# Editing a nanobody against a bacterial ABM domain-containing protein

Target: MSIWVILKSQVKSEKYDDLMGFLEKNLPRVRSFPGCFGVSVQRSSDDRTMLFQERWLSRSHHESYLESISQNGVMEALAGFLEKPPEILYLEDVDI

Starting nanobody, numbered sequentially: QVQLQESGGGLVQAGGSLRLSCAASGSTFFIPAMGWYRQAPGKEREFVAAITFFGSTRYADSVKGRFTISRDNAKNTVYLQMNSLKPEDTAVYYCAVALSLGSEPGYWGQGTQVTVSS

Predicted complex (target, then binder):
């Protein structure tokens, strides 16, 4: 059963535009990673909160993606735009 | 909001051992990197050791071979096994969370005192 993965990030002051440039280069990689069904991105009106709403085949597939970016330097680069590690939730649909 | 709670500090004789623990709680289910820093009186806070969710580790040169970091991902808990303790290891030890081994911590614990008597 596929899942939602929700990441909530706090963007460093004045780093929003740089983060957008970074994401433009890197989101296609997420979207093509095995088990990723899609990624949409939202922002707060003050550009300080960024939300990633992702659909994945399983938590394990998402953790494999996280492992990949932890080894290739993408996670460290991402950290340069953020105040702190993102909050990450793994959620299942509720049939109601 | 990640909350970090350290435990396991105390007074120990030189050459002795202590095991520090730090449990992370809050709304976060994934914590990329956890680690330890320390601050002795009158000194700047310094890096001690860190470990990623996937098991990669880094140590300060001053503790290599004496300290071992480990984590239990199911409990979101990091451990620091400190062996062959020296008076120079006396400090407040802080648990910290970061995105990677190379990034600045975004969350800190309150600290636990370690005192090594000669």
């Amino acid at each position: 059963m596929s899942i939602w993965v929700i990441l909530k990030s706090q963007v460093k002051s004045e780093k929003y535009d740089d983060l957008m440039g970074f994401l433009e280069k890197n989101l296609p990689r997420v979207r093509s990673f095995p088990g990723c069904f899609g990624v949409s991105v939202q922002r707060s009106s003050d550009d300080r909160t960024m939300l990633f709403q992702e659909r994945w085949l399983s938590r394990s597939h998402h953790e494999s993606y996280l492992e990949s970016i932890s080894q290739n330097g993408v996670m460290e680069a991402l950290a340069g735009f953020l105040e702190k590690p993102p909050e990450i939730l793994y959620l299942e649909d509720v049939d109601i | 909001q990640v909350q970090l709670q350290e435990s396991g500090g105390g007074l120990v004789q030189a050459g002795g051992s202590l095991r520090l623990s730090c449990a992370a709680s809050g709304s976060t289910f994934f914590i990329p990197a956890m680690g330890w820093y320390r601050q002795a009186p009158g000194k700047e806070r310094e890096f001690v050791a860190a470990i990623t969710f996937f098991g990669s580790t880094r140590y300060a040169d001053s503790v290599k071979g004496r300290f071992t970091i480990s984590r239990d991902n199911a409990k979101n808990t990091v451990y620091l096994q400190m062996n062959s303790l020296k008076p120079e290891d006396t400090a407040v030890y802080y648990c910290a969370v970061a995105l990677s081994l190379g990034s600045e911590p975004g969350y800190w614990g309150q600290g636990t005192q370690v005192t090594v008597s000669s």

The structures and outcomes here are a model's predictions, plausible but untested by experiment.

## F30R and G102S

What do arginine in CDR1 and serine in CDR3 do?

Prediction: The candidate ranks lower than the starting design. The binder's Phe30 lies against the target's Leu66 and Ile88, while Gly102 only grazes target Glu76. The candidate cannot be placed reliably; a charge may suit that hydrophobic patch poorly.

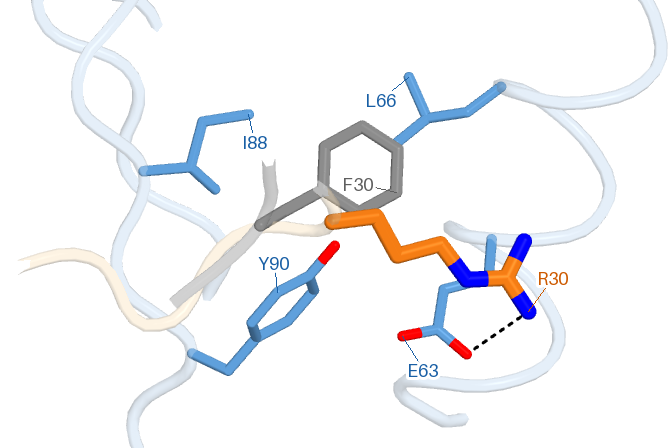
F30R near target Glu63, Leu66 and Ile88, with the old side chain gray, the new one orange and target residues blue. Each close-up shows one of several predicted models, with close polar atoms joined by dashes; the text counts only contacts that most of the models share.

## P32V, L99W and Y107D

How does editing CDR1 and CDR3 together fare?

Prediction: The modelled interface deteriorates, leaving no dependable pose. The binder's Pro32, Leu99 and Tyr107 all touch target Pro85, so these edits may disturb one shared patch from several sides.

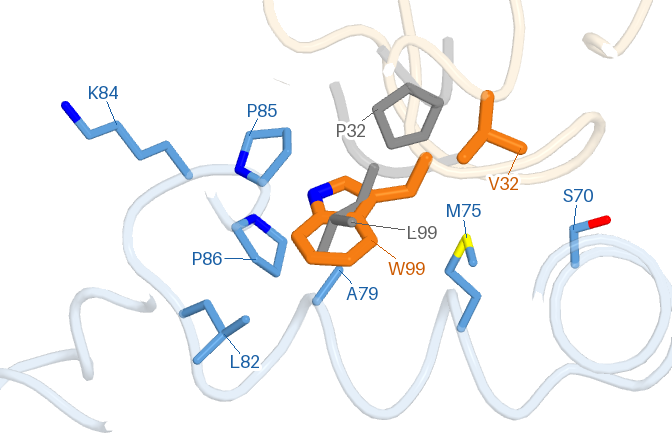
L99W and P32V near target Met75, Ala79 and Pro85.

## T28I and V97T

What if CDR1 loses a threonine and CDR3 gains one?

Prediction: This pair ranks lower. Binder Thr28 only brushes target Glu87 and Ile88, and binder Val97 skims Pro85. Such light contacts do not explain why the candidate's placement becomes uncertain.

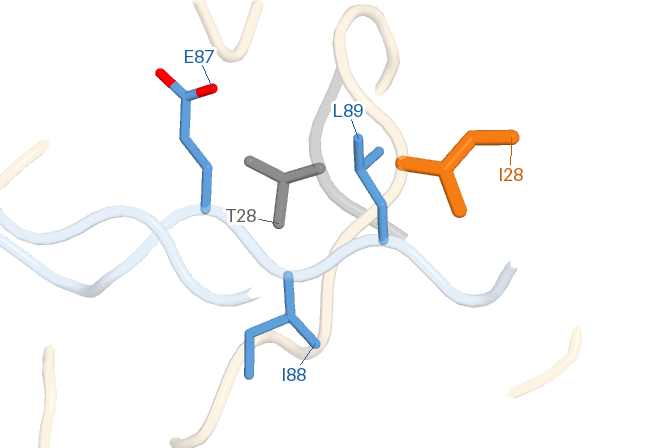
T28I beside target Glu87, Ile88 and Leu89.

## S27Y, F29Y and A98F

What comes of aromatic substitutions in CDR1 and CDR3?

Prediction: They are predicted to weaken binding, and no clear pose emerges. In the incumbent, Ser27 hydrogen-bonds to target Glu87, Phe29 makes backbone hydrogen bonds to Arg59 and Ile88, and Ala98 grazes Pro85. The added bulk may crowd this arrangement.

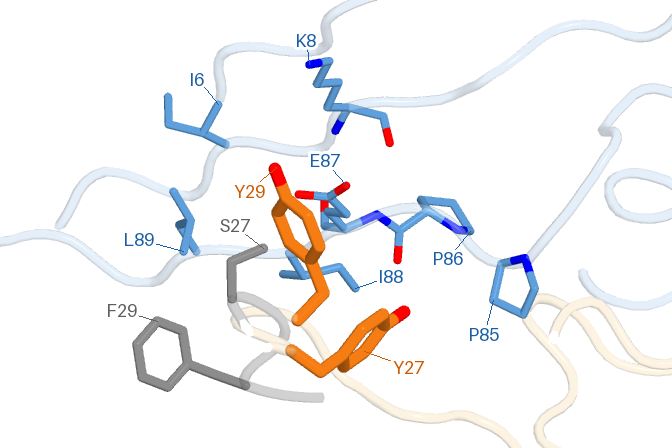
F29Y and S27Y, overlaid on the incumbent's pose, near target Glu87, Ile88 and Leu89.

## P32F

What happens when phenylalanine replaces this CDR1 proline?

Prediction: The modelled interface improves, making this the incumbent. Binder Pro32 touches only target Pro85, whereas Phe32 also reaches Met75, Pro86 and Ile88. Binder Thr28 gains contact with Tyr90, and Ile31 with Glu63 and Leu66. The hydrogen bonds from Ser27 and Phe29 disappear, but filling a hydrophobic patch apparently outweighs them.

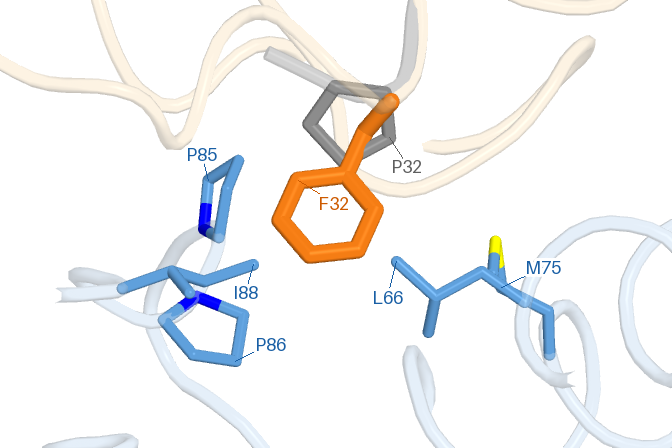
P32F among target Leu66, Met75, Pro85, Pro86 and Ile88.

## S27E, T28D and I31P

How does CDR1 take two acids and a proline?

Prediction: The candidate ranks higher, and all three edits carry forward. Binder Thr28 hydrogen-bonds to the backbone of target Ile88; Asp28 pairs with it backbone to backbone and touches Leu89, despite sitting near the like-charged Glu87. Neither Glu27 nor Pro31 holds a steady contact, but Phe30 regains Leu66 and Ile88. The benefit may come from reshaping the loop.

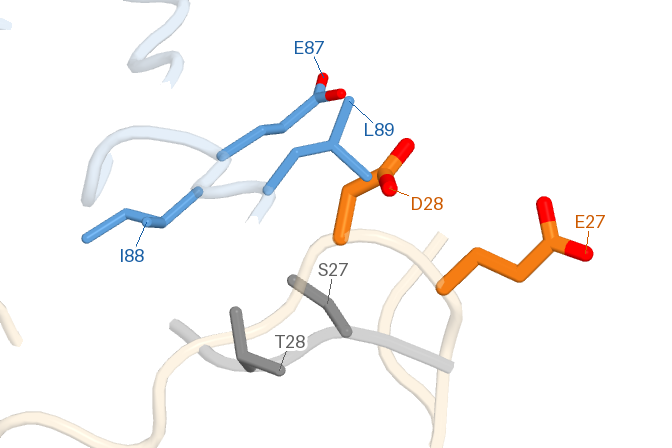
T28D and S27E beside target Glu87, Ile88 and Leu89, with the previous binder overlaid on the new pose.

## F32L and S103T

What follows from leucine in CDR1 and threonine in CDR3?

Prediction: The modelled interaction gets much weaker. The incumbent's Phe32 spans target Leu66, Met75, Pro85, Pro86 and Ile88, while Leu32 keeps only Met75. Binder Thr103 adds contact with Glu76 and Ala79. Losing the ring's reach is a likely cause, though the edits are not separated.

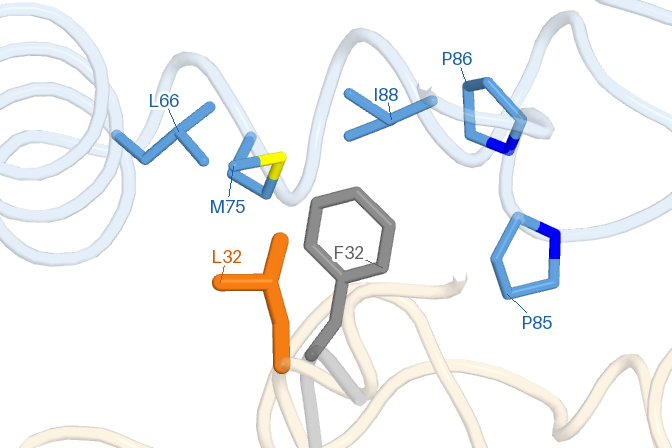
F32L with target Leu66, Met75, Pro85, Pro86 and Ile88.

## F54H and S103W

How do histidine in CDR2 and tryptophan in CDR3 fare?

Prediction: The candidate ranks far lower and has no trustworthy pose. Binder Phe54 rests along the target helix at Glu63, Leu66 and Glu67, which a smaller, more polar ring may cover less well. Ser103 just skims Ala79, and tryptophan there could also be responsible.

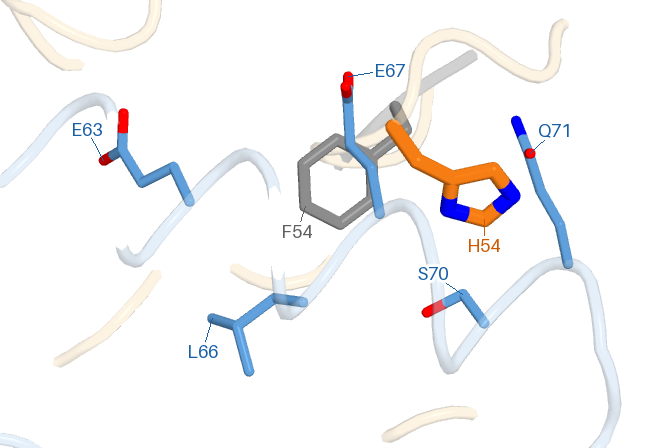
F54H near target Glu63, Leu66 and Glu67.

## S103K

What does a lone lysine edit in CDR3 do?

Prediction: It is predicted to weaken binding sharply, leaving the pose unresolved. Binder Ser103's faint contact with target Ala79 does not explain this. Since threonine and tryptophan here also appear in much poorer candidates, the loop may need a small residue.

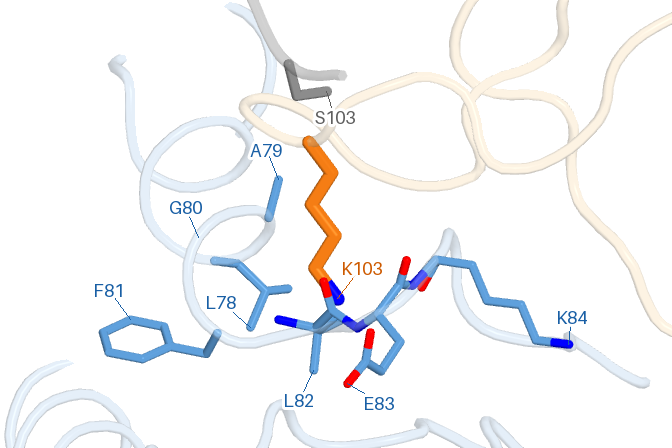
S103K, overlaid on the incumbent's pose, near target Ala79, Leu82 and Lys84.

## F30I and V97F

What if CDR1 gives up a ring and CDR3 acquires one?

Prediction: The modelled interface deteriorates greatly, with no reliable placement. Binder Phe30 covers target Glu63, Leu66 and Ile88, and isoleucine may be too compact to do so. Phenylalanine could also be too bulky where Val97 grazes Pro85.

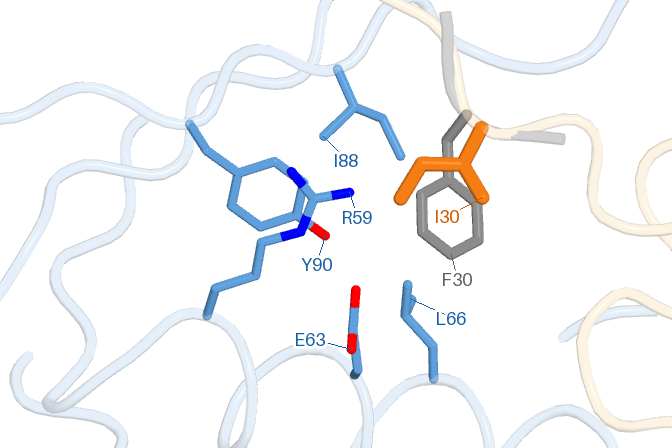
F30I near target Glu63, Leu66 and Ile88.

## D28G and L99R

What is the effect of glycine in CDR1 and arginine in CDR3?

Prediction: This pair ranks far lower and finds no settled pose. Binder Leu99 nestles among target Met75, Leu78, Ala79, Pro85 and Pro86, a nonpolar site where a charge is probably costly. Glycine may also loosen the backbone that Asp28 presents to Ile88.

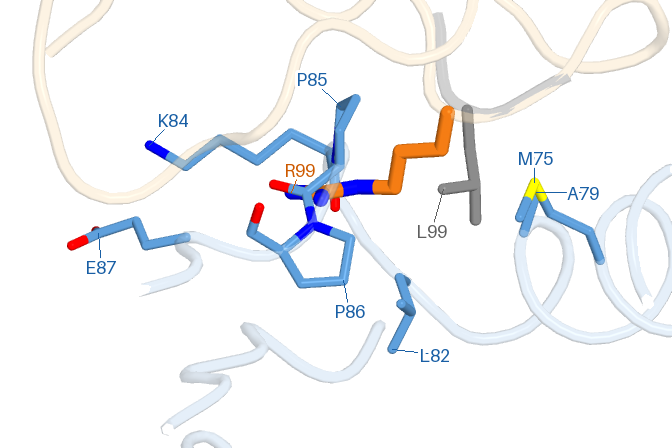
L99R, overlaid on the incumbent's pose, near target Met75, Ala79 and Pro85.

## F54I, S100A and G106S

How do these edits across CDR2 and CDR3 play out?

Prediction: The modelled interaction becomes far weaker and its geometry uncertain. The binder gives up the Phe54 ring on the target helix and the hydroxyl of Ser100, which touches Glu76. Gly106, lightly touching Lys84 and Pro85, gains a side chain. Any of these could matter.

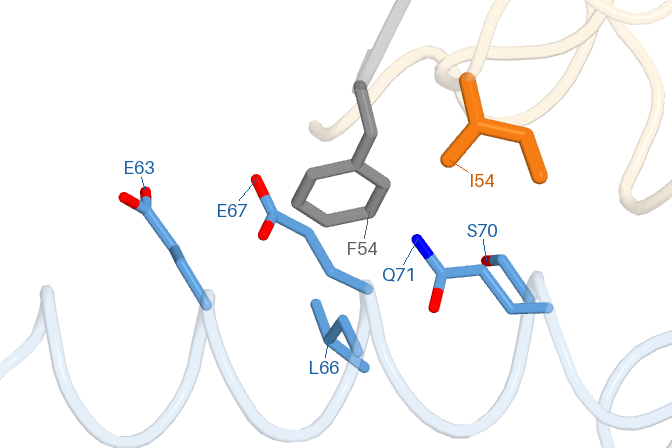
F54I near target Glu63, Leu66 and Glu67.

## V97L, A98S and L99I

What do conservative swaps along CDR3 bring?

Prediction: They are predicted to strengthen binding, and the candidate becomes the incumbent. Binder Leu97 presses against target Pro85, which valine only grazes. Ile99 keeps Met75, Ala79, Pro85 and Pro86, trading Leu78 for Leu82 and Lys84, while Ser98 stays peripheral. A closer hydrophobic fit around Pro85 is a plausible reason.

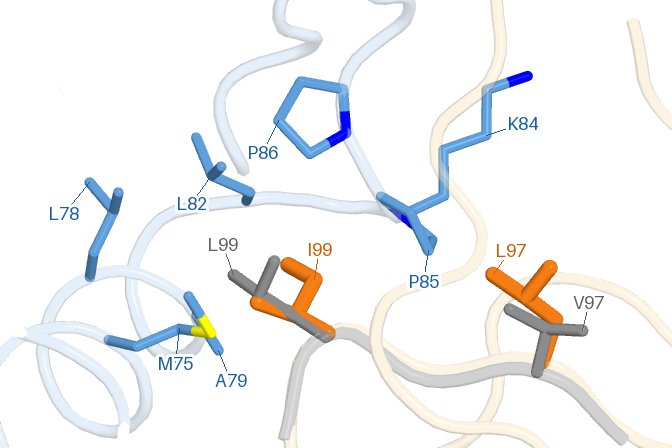
L99I and V97L near target Met75, Ala79, Leu82 and Pro85.

## F30V, S100Y and Y107Q

What happens when the aromatic residues of CDR1 and CDR3 are redistributed?

Prediction: The candidate ranks far lower, with no convincing pose. The binder loses the Phe30 ring over target Leu66 and Ile88, and the Tyr107 ring against Lys84 and Pro85. Tyrosine may also crowd the spot where Ser100 meets Glu76.

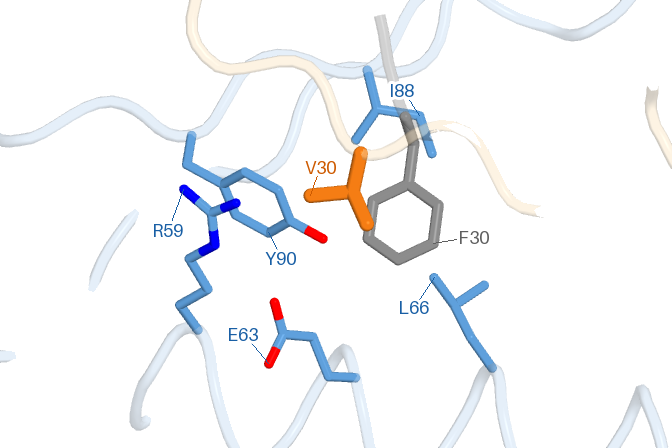
F30V near target Glu63, Leu66 and Ile88.

## F29Y, F30W and G102E

How do larger CDR1 rings and a CDR3 glutamate fare?

Prediction: The modelled interface deteriorates. Binder Trp30 keeps target Leu66 but loses Glu63 and Ile88, and Phe32, Phe54 and Ile99 each shed some contact. Tyr29, like Phe29, only brushes Ile88. Binder Ser100 gains a hydrogen bond to target Glu76, but Glu102 now touches that acid too. Poorer packing and charge repulsion may both contribute.

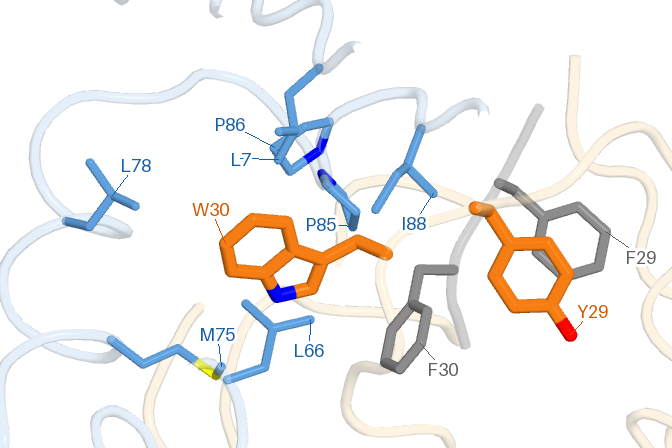
F30W and F29Y near target Leu66, Pro86 and Ile88.

## D28H and G102R

What do histidine in CDR1 and arginine in CDR3 do together?

Prediction: The modelled interaction gets stronger, and both edits are kept. Binder His28 preserves the backbone bond to target Ile88 and the contact with Leu89, while removing the negative charge beside Glu87. Arg102 hardly reaches Glu76, though Ser100 now hydrogen-bonds to it. Better charge matching may explain the gain, but neither edit is tested alone.

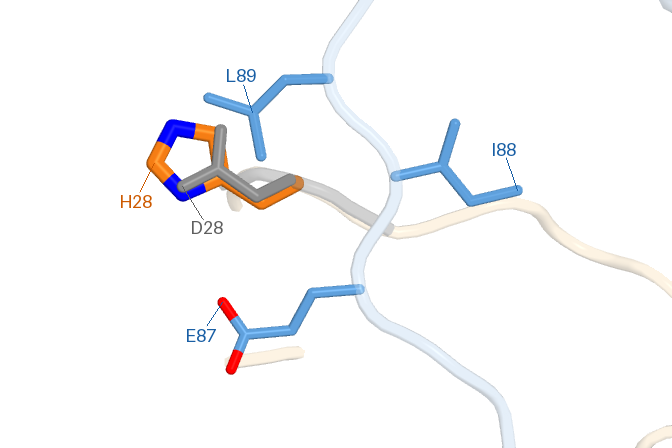
D28H beside target Glu87, Ile88 and Leu89.

## The final design

That last candidate is the best overall, ranking far higher than the start, with a confidently predicted interface. It carries S27E, D28H (following T28D), I31P, P32F, V97L, A98S, L99I and G102R.

Final nanobody: QVQLQESGGGLVQAGGSLRLSCAASGEHFFPFAMGWYRQAPGKEREFVAAITFFGSTRYADSVKGRFTISRDNAKNTVYLQMNSLKPEDTAVYYCALSISLRSEPGYWGQGTQVTVSS

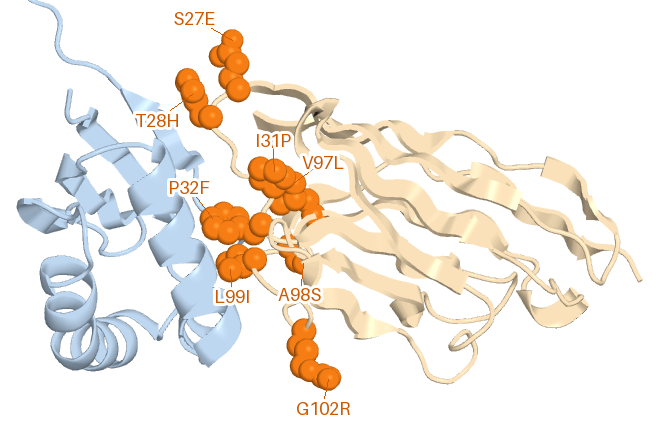
The final complex, with the target pale blue, the binder pale orange and side chains that differ from the start as orange spheres.

## What this target wants

The predictions favor hydrophobic coverage of target Leu66, Met75, Pro85 and Ile88. Phenylalanine at binder position 32 has the clearest support, since it improves the design on its own. Phe30 and Phe54 cover the helix around Leu66, with Phe53 against Glu63. In CDR3, medium-sized aliphatic residues at 97 and 99, together with Tyr107, surround Pro85.

At the edges, the model favors a backbone hydrogen bond from binder position 28 to target Ile88, preferably without an acid beside Glu87, and a serine at 100 to bond with Glu76.

The predictions argue against lysine at binder position 103. More tentatively, because these edits come in combinations, they discourage replacing the phenylalanines at 30, 32 and 54, putting charge or a large ring at 99, or placing an acid next to target Glu76.